# Mutating a minibinder against succinate dehydrogenase assembly factor 1

The target was mitochondrial succinate dehydrogenase assembly factor 1 from Cutaneotrichosporon.

Target sequence: MARTGLQKEVIELYRQGVRNAMSKAPDQRQAFLIHLRYNFHHPPLTSRDFTAVEFQIRKFRRTLEMLSQPSTQRIGLSQDMRDWWANEVERAHARATITEMKKAKAASS

Starting binder: MKKLSKKELIKLIEKEIKEYLKENGIDDFSEEDIKEIAEFLAEQVIENGSPSVYFAKSLVKIFFELP

Computed backbone of the complex, before any changes:
């Protein structure tokens, strides 16, 4: 499966962000991961807006450079970030519920 | 609905991550990366009080959704 240069760059930056978050103390990993995911998705982007994606990549790269500095070992989450992540988890739960209903229907046919 | 221990959940999530990465042609994550991510996601599943296979699968997809 072929991938565009932008998509490859996004994936690599995400991997670097995840590695950085995992390098933090166990009590800080969640905060860095949530912060990472929040910054990837805000503002929300569509796949058709490549200029916005390029701008977001440059912004994220600068943010990652700051978070990767040795002095940055702890991070606080805003209420917006905490609320956003809670909503993402709820989406996962809602999706799972729908899948369970579909499997239950298939099993009862 | 299937209930899993934390260890079983971590192994399930590791498997789901590997499958997702393979399907999407992502080869940048090491086995250590995958294990650490799976542990984090398993904690999220347990913390939300719903340790189901389908919830874990959905959370993996959301964790790796990128713009």
């Amino acid at each position: 499966m072929a991938r565009t240069g932008l998509q490859k760059e996004v994936i690599e930056l995400y991997r670097q962000g995840v590695r950085n978050a995992m390098s933090k103390a166990p009590d800080q990993r969640q905060a860095f991961l949530i912060h990472l995911r929040y910054n990837f998705h805000h503002p929300p982007l569509t796949s058709r807006d490549f200029t916005a994606v390029e701008f977001q990549i440059r912004k994220f790269r600068r943010t990652l450079e700051m978070l990767s500095q040795p002095s940055t070992q702890r991070i606080g989450l805003s209420q917006d970030m905490r609320d956003w992540w809670a909503n993402e988890v709820e989406r996962a739960h809602a999706r799972a519920t729908i899948t369970e209903m579909k499997k239950a229907k298939a099993a009862s046919s | 609905m299937k209930k899993l221990s934390k260890k079983e959940l971590i192994k399930l999530i590791e498997k789901e991550i590997k499958e997702y990465l393979k399907e999407n042609g992502i080869d940048d994550f090491s086995e250590e990366d995958i294990k650490e991510i799976a542990e984090f996601l398993a904690e999220q599943v347990i913390e939300n009080g719903s340790p189901s296979v389908y919830f874990a699968k959905s959370l993996v997809k959301i964790f790796f959704e990128l713009p």

All structures and effects on binding here were computed, so treat them as informed guesses rather than measurements.

## Round 1: F29Y/F64L

For this binder, F29Y/F64L was predicted to be about binding-neutral. In a binder loop, Y29 lay against target R15 just as phenylalanine had, suggesting room for the hydroxyl. In helix 3, L64 gave up the old ring's contact with target Y14 and only grazed R37. The starting design remained the current lead.

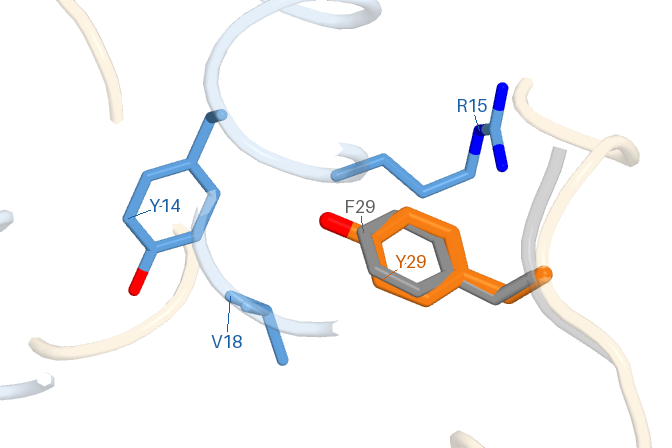
F29Y beside target Y14, R15 and V18, with the old side chain gray, the new one orange and target residues blue. In every panel, a dashed line is a polar contact in that particular model; the text counts only contacts that most of the models share.

## Round 2: S52A/F63M

S52A/F63M left the modelled complex about as stable as before and was not kept. Binder loop residue 52 lost only a marginal contact with target E100. M63 traded side-chain packing against target Y14 for R37 but retained the backbone hydrogen bonds to both, which may explain the tolerance.

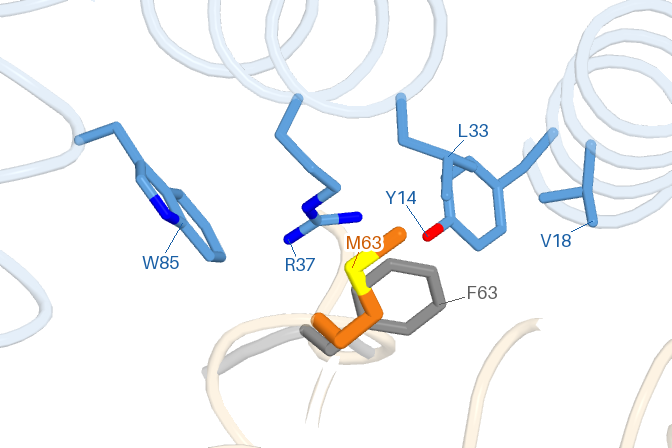
F63M among target Y14, V18, L33, R37 and W85.

## Round 3: F29E/D33E

Relative to the current lead, F29E/D33E was predicted to bind worse. Binder F29 had rested against target R15, while D33 in helix 2 formed a salt bridge with target R19. Neither glutamate could be placed reliably, so there were no new contacts to explain the decline.

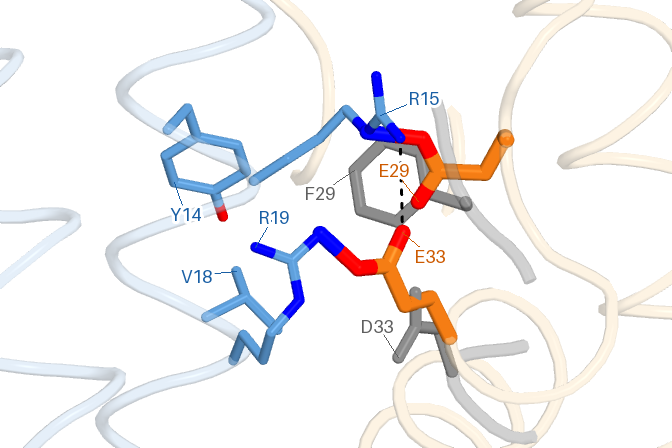
F29E/D33E near target Y14, R15, V18 and R19.

## Round 4: E36F/S58F

The E36F/S58F variant's predicted affinity rose above the current lead's. In helix 2, E36 had touched only target M22, whereas F36 spread across V18, A21, M22, R29 and L33. In helix 3, F58 extended serine's contact with target A92 to R95 and A96. Both rings plausibly buried nonpolar surface, though their contributions were not separated. This became the current lead.

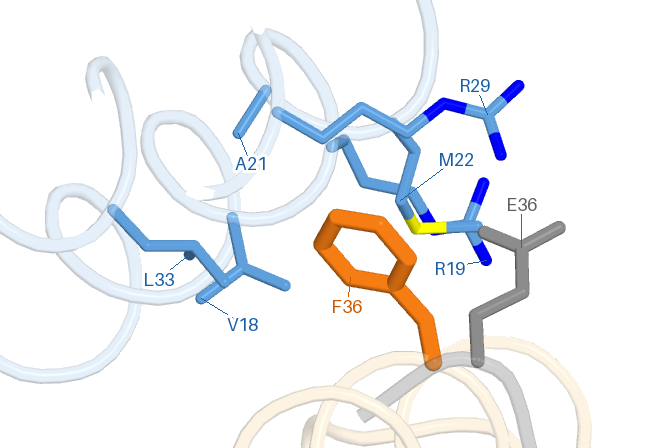
E36F with target V18, A21, M22, R29 and L33.

## Round 5: F36W/I37Y

In silico, F36W/I37Y lowered affinity sharply. Binder W36 held on to target M22 and L33 but lost V18, A21 and R29. Next door, Y37 touched target V18 as isoleucine had. Enlarging adjacent side chains may have kept helix 2 from seating properly.

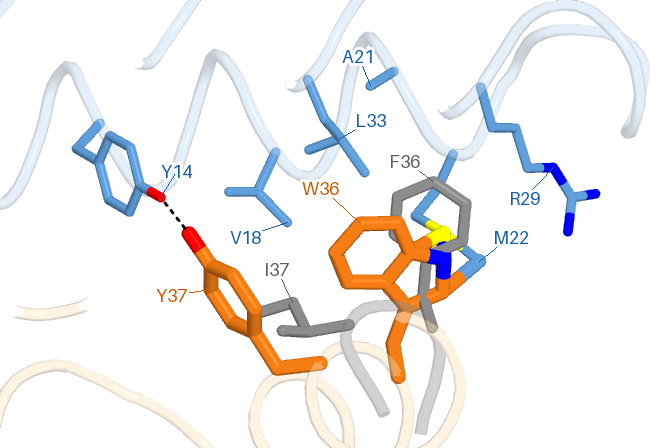
F36W/I37Y near target V18, A21, M22, R29 and L33.

## Round 6: F36L/F55V

With F36L/F55V, the complex was expected to be less stable. Of the target patch under binder F36, leucine reached only M22. In helix 3, V55 kept target H93 and picked up A96 but lost V89 and A92. The replacements were still hydrophobic, so size and shape probably mattered too.

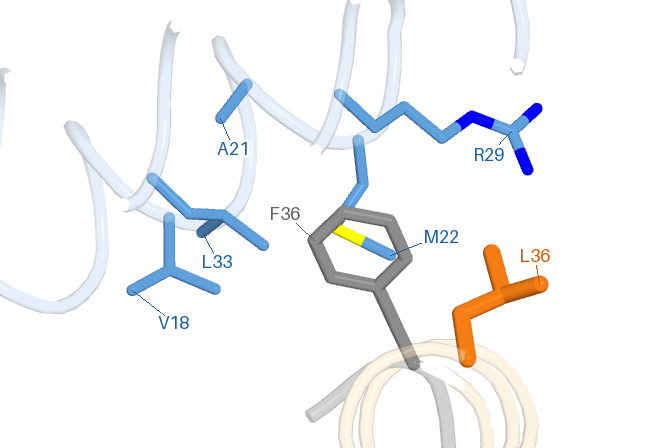
F36L facing target V18, A21, M22, R29 and L33.

## Round 7: N24D/D33R

N24D/D33R was predicted to hinder binding severely. Binder position 24, in helix 1, had no consistent target contact before or after. R33 lost aspartate's salt bridge to target R19 and lay against M22 instead, while binder F36 slipped off target V18 and A21. Repulsion between the arginines was a plausible cause, although N24D could also have contributed.

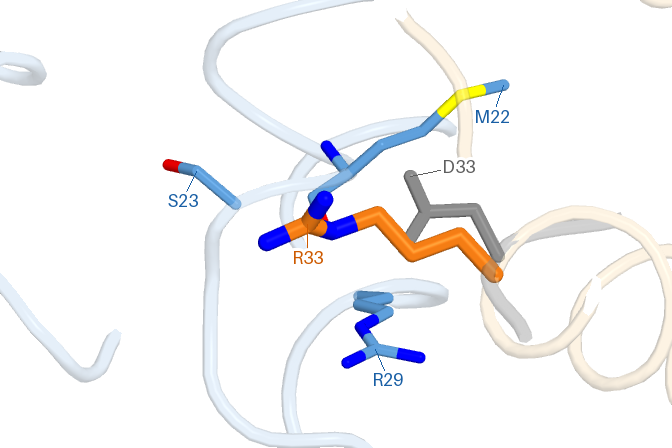
D33R near target M22, S23 and R29, with the old binder laid onto the new pose.

## Round 8: N24Y/E32I

The computed outcome of N24Y/E32I was a destabilized complex. Binder Y24, like asparagine, found no lasting partner on the target. In helix 2, E32 had leaned on target M22, which I32 hardly reached. Branched isoleucine may have lacked glutamate's reach, but that small change explained the result only weakly.

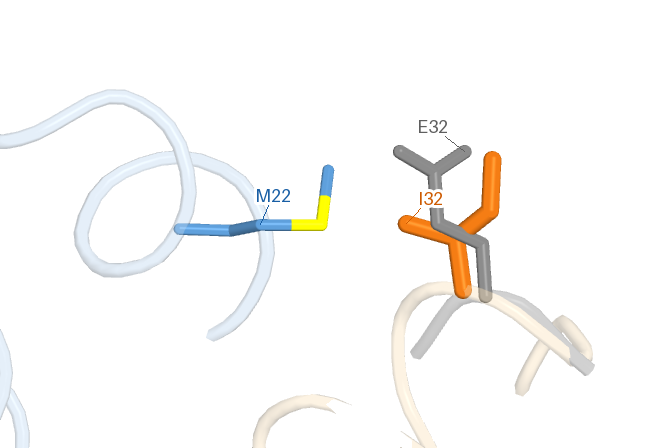
E32I beside target M22.

## Round 9: D33E/F36G

Compared with the current lead, D33E/F36G was expected to bind more weakly. Binder E33 preserved the salt bridge to target R19, but G36 retained just a trace of contact with target M22. Glycine would leave the hydrophobic patch uncovered and also tends to loosen helices.

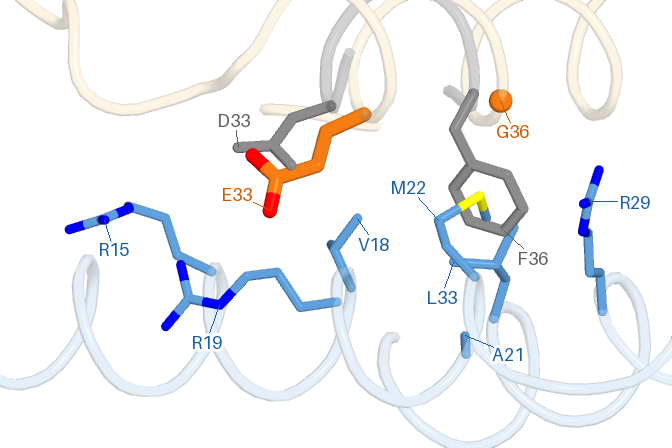
D33E/F36G with target V18, R19, A21, M22 and L33.

## Round 10: F40L/F58S

The modelled affinity of F40L/F58S sank below the current lead's. In helix 2, F40 had spanned target Q30, L33, I34 and W85, while L40 reached only R29 and L33. Binder S58 kept target A92 but lost R95 and A96. Either loss of coverage could have been responsible.

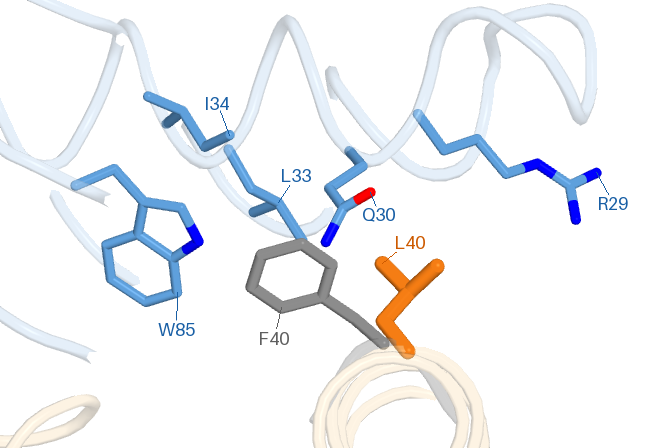
F40L among target R29, Q30, L33, I34 and W85.

## Round 11: F29H/I62L

In the predictions, F29H/I62L greatly reduced affinity. Binder H29 still lay against target R15. In helix 3, L62 kept its backbone hydrogen bond to target R37 and its contact with E88, but shifted from A92 to W85. Meanwhile, binder F36 lost target V18, A21 and R29, suggesting that the pair disturbed the fit beyond the mutated sites.

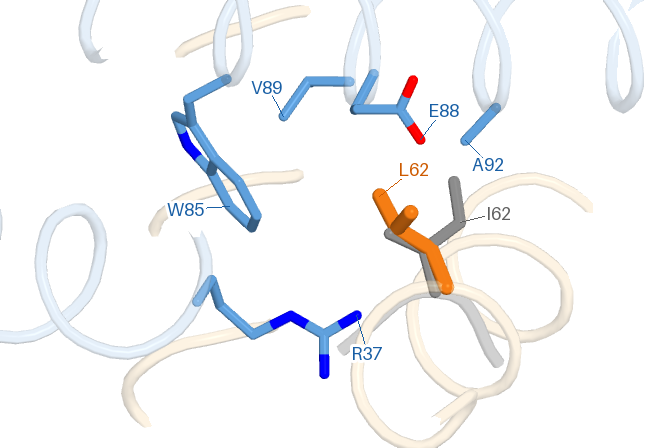
I62L with target R37, W85, E88 and A92.

## Round 12: G25N/F36Q

Once the binder acquired G25N/F36Q, the modelled complex became less stable. Loop position 25 made no persistent target contact either way. Binder Q36 touched only target M22, like the original glutamate, and its polar amide was presumably a poor match for the surrounding nonpolar surface.

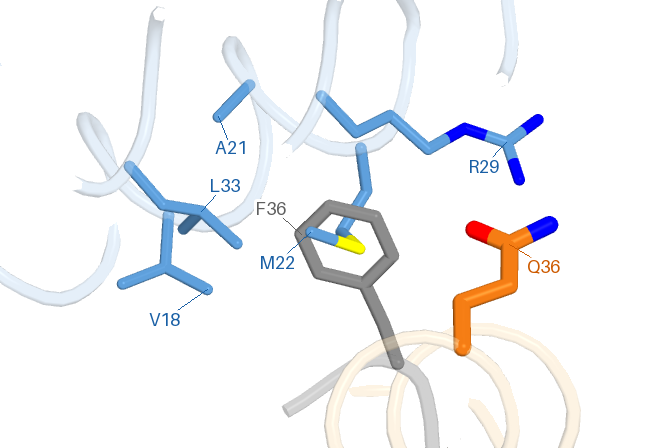
F36Q opposite target V18, A21, M22, R29 and L33.

## Round 13: F36G/F58S

For this binder, F36G/F58S was predicted to hinder binding. G36 merely brushed target M22, and S58 lost target R95 and A96. The serine did form a hydrogen bond to the backbone of target A92, apparently too little to offset removing both rings.

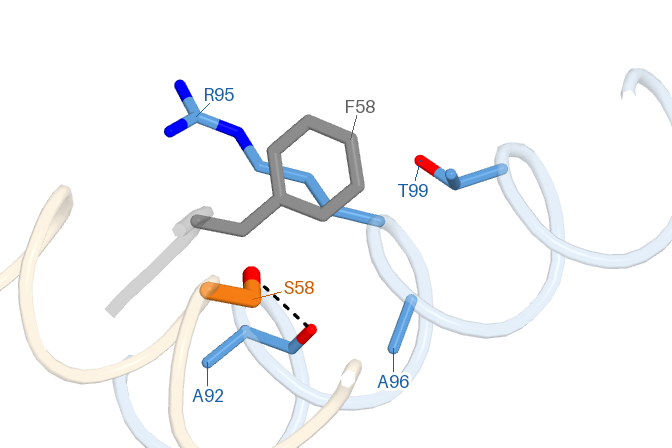
F58S beside target A92, R95, A96 and T99.

## Round 14: N48Y/P67S

N48Y/P67S stabilized the predicted complex. In helix 2, N48 had scarcely reached target V89. Y48 lay across target V89, E90 and H93 and hydrogen-bonded to E90 and H93, so a ring with a polar tip seemed suited to this mixed surface. At the binder's C terminus, S67 lost proline's contact with target V10 and only skimmed L45. Both mutations entered the current lead, their separate effects unknown.

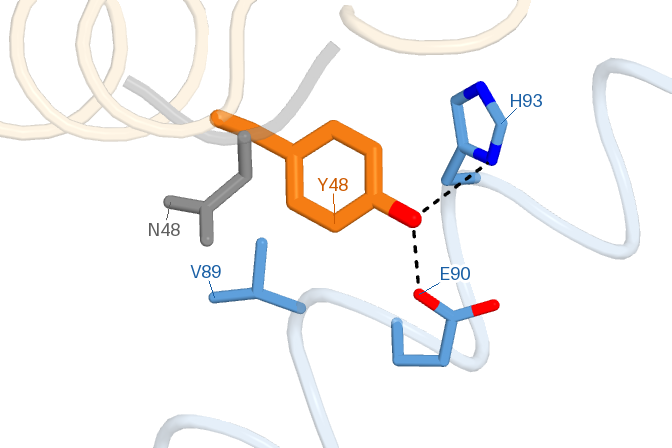
N48Y with target V89, E90 and H93.

## Round 15: D33E/F58S

Relative to the current lead, D33E/F58S was predicted to bind about the same. Binder E33 formed salt bridges with target R15 as well as R19. S58 lost target R95 but still touched A92 and A96 and hydrogen-bonded to the A92 backbone. Gains and losses may have cancelled, or both mutations may have mattered little here. Neither was kept.

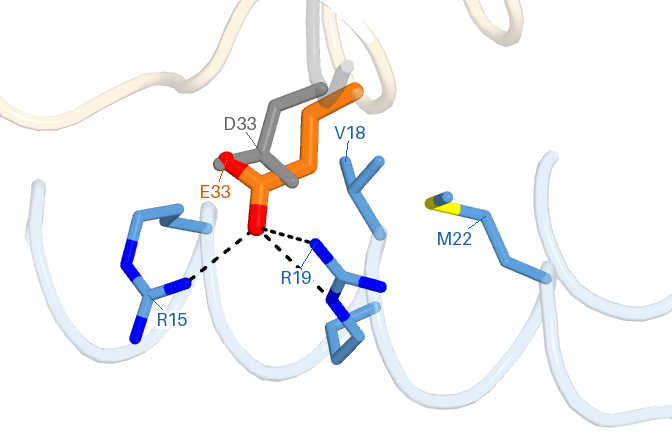
D33E near target R15, V18, R19 and M22.

## Round 16: F29Y/L59M

The computed affinity of F29Y/L59M rose above the current lead's, and both mutations were kept. Binder Y29 maintained the contact with target R15. In helix 3, M59 added target W85 to leucine's contacts with V89 and A92, and binder I62 also gained target W85. Methionine's flexible reach offered a plausible explanation, but L59M was never tested alone.

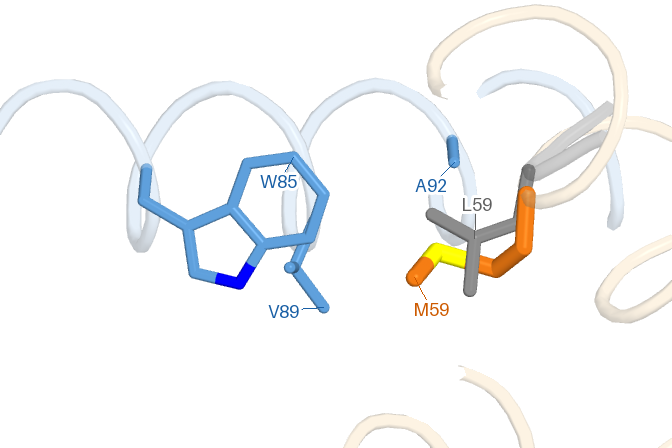
L59M beside target W85, V89 and A92.

## The final design

The best design came from round 16 and carried F29Y/E36F/N48Y/S58F/L59M/P67S. It was predicted to bind far better than the start, with a confidently modelled interface.

Final binder: MKKLSKKELIKLIEKEIKEYLKENGIDDYSEEDIKFIAEFLAEQVIEYGSPSVYFAKFMVKIFFELS

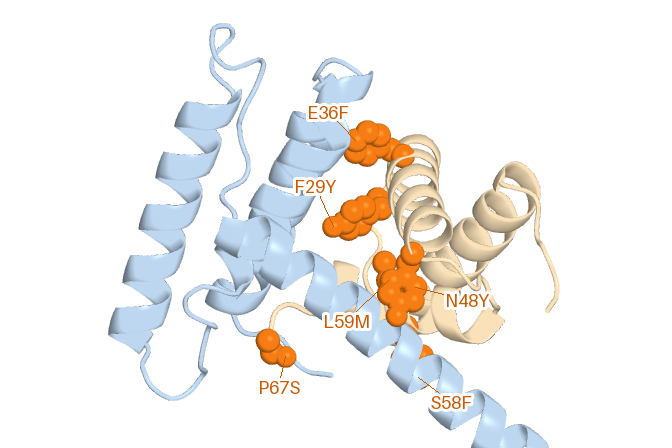
The whole final complex, with the target pale blue, the binder pale orange and side chains that differ from the start as orange spheres.

## What this target wants from a binder

The predictions favored broad, well-fitted hydrophobic coverage. On binder helix 2, that meant phenylalanine at 36 over target V18, A21, M22 and L33, phenylalanine at 40 reaching target I34 and W85, and tyrosine at 48 beside target E90 and H93. On helix 3, F55, F58, M59 and I62 covered the target from W85 to A96, although F58 was replaceable in one combination.

Around that core, they favored an acidic binder residue at 33 for target R19 and phenylalanine or tyrosine at 29 against target R15. The binder backbone at 62, 63 and 65 supplied hydrogen bonds to target R37, while binder L66 covered target V10, I11, Y14 and F40.

They disfavored every variant that replaced binder F36, whether with something smaller, larger or polar. The steepest predicted losses came with extra bulk in F36W/I37Y, charge changes in N24D/D33R, and the conservative-looking F29H/I62L. Since all mutations came in pairs, those combinations are the clearest things to avoid.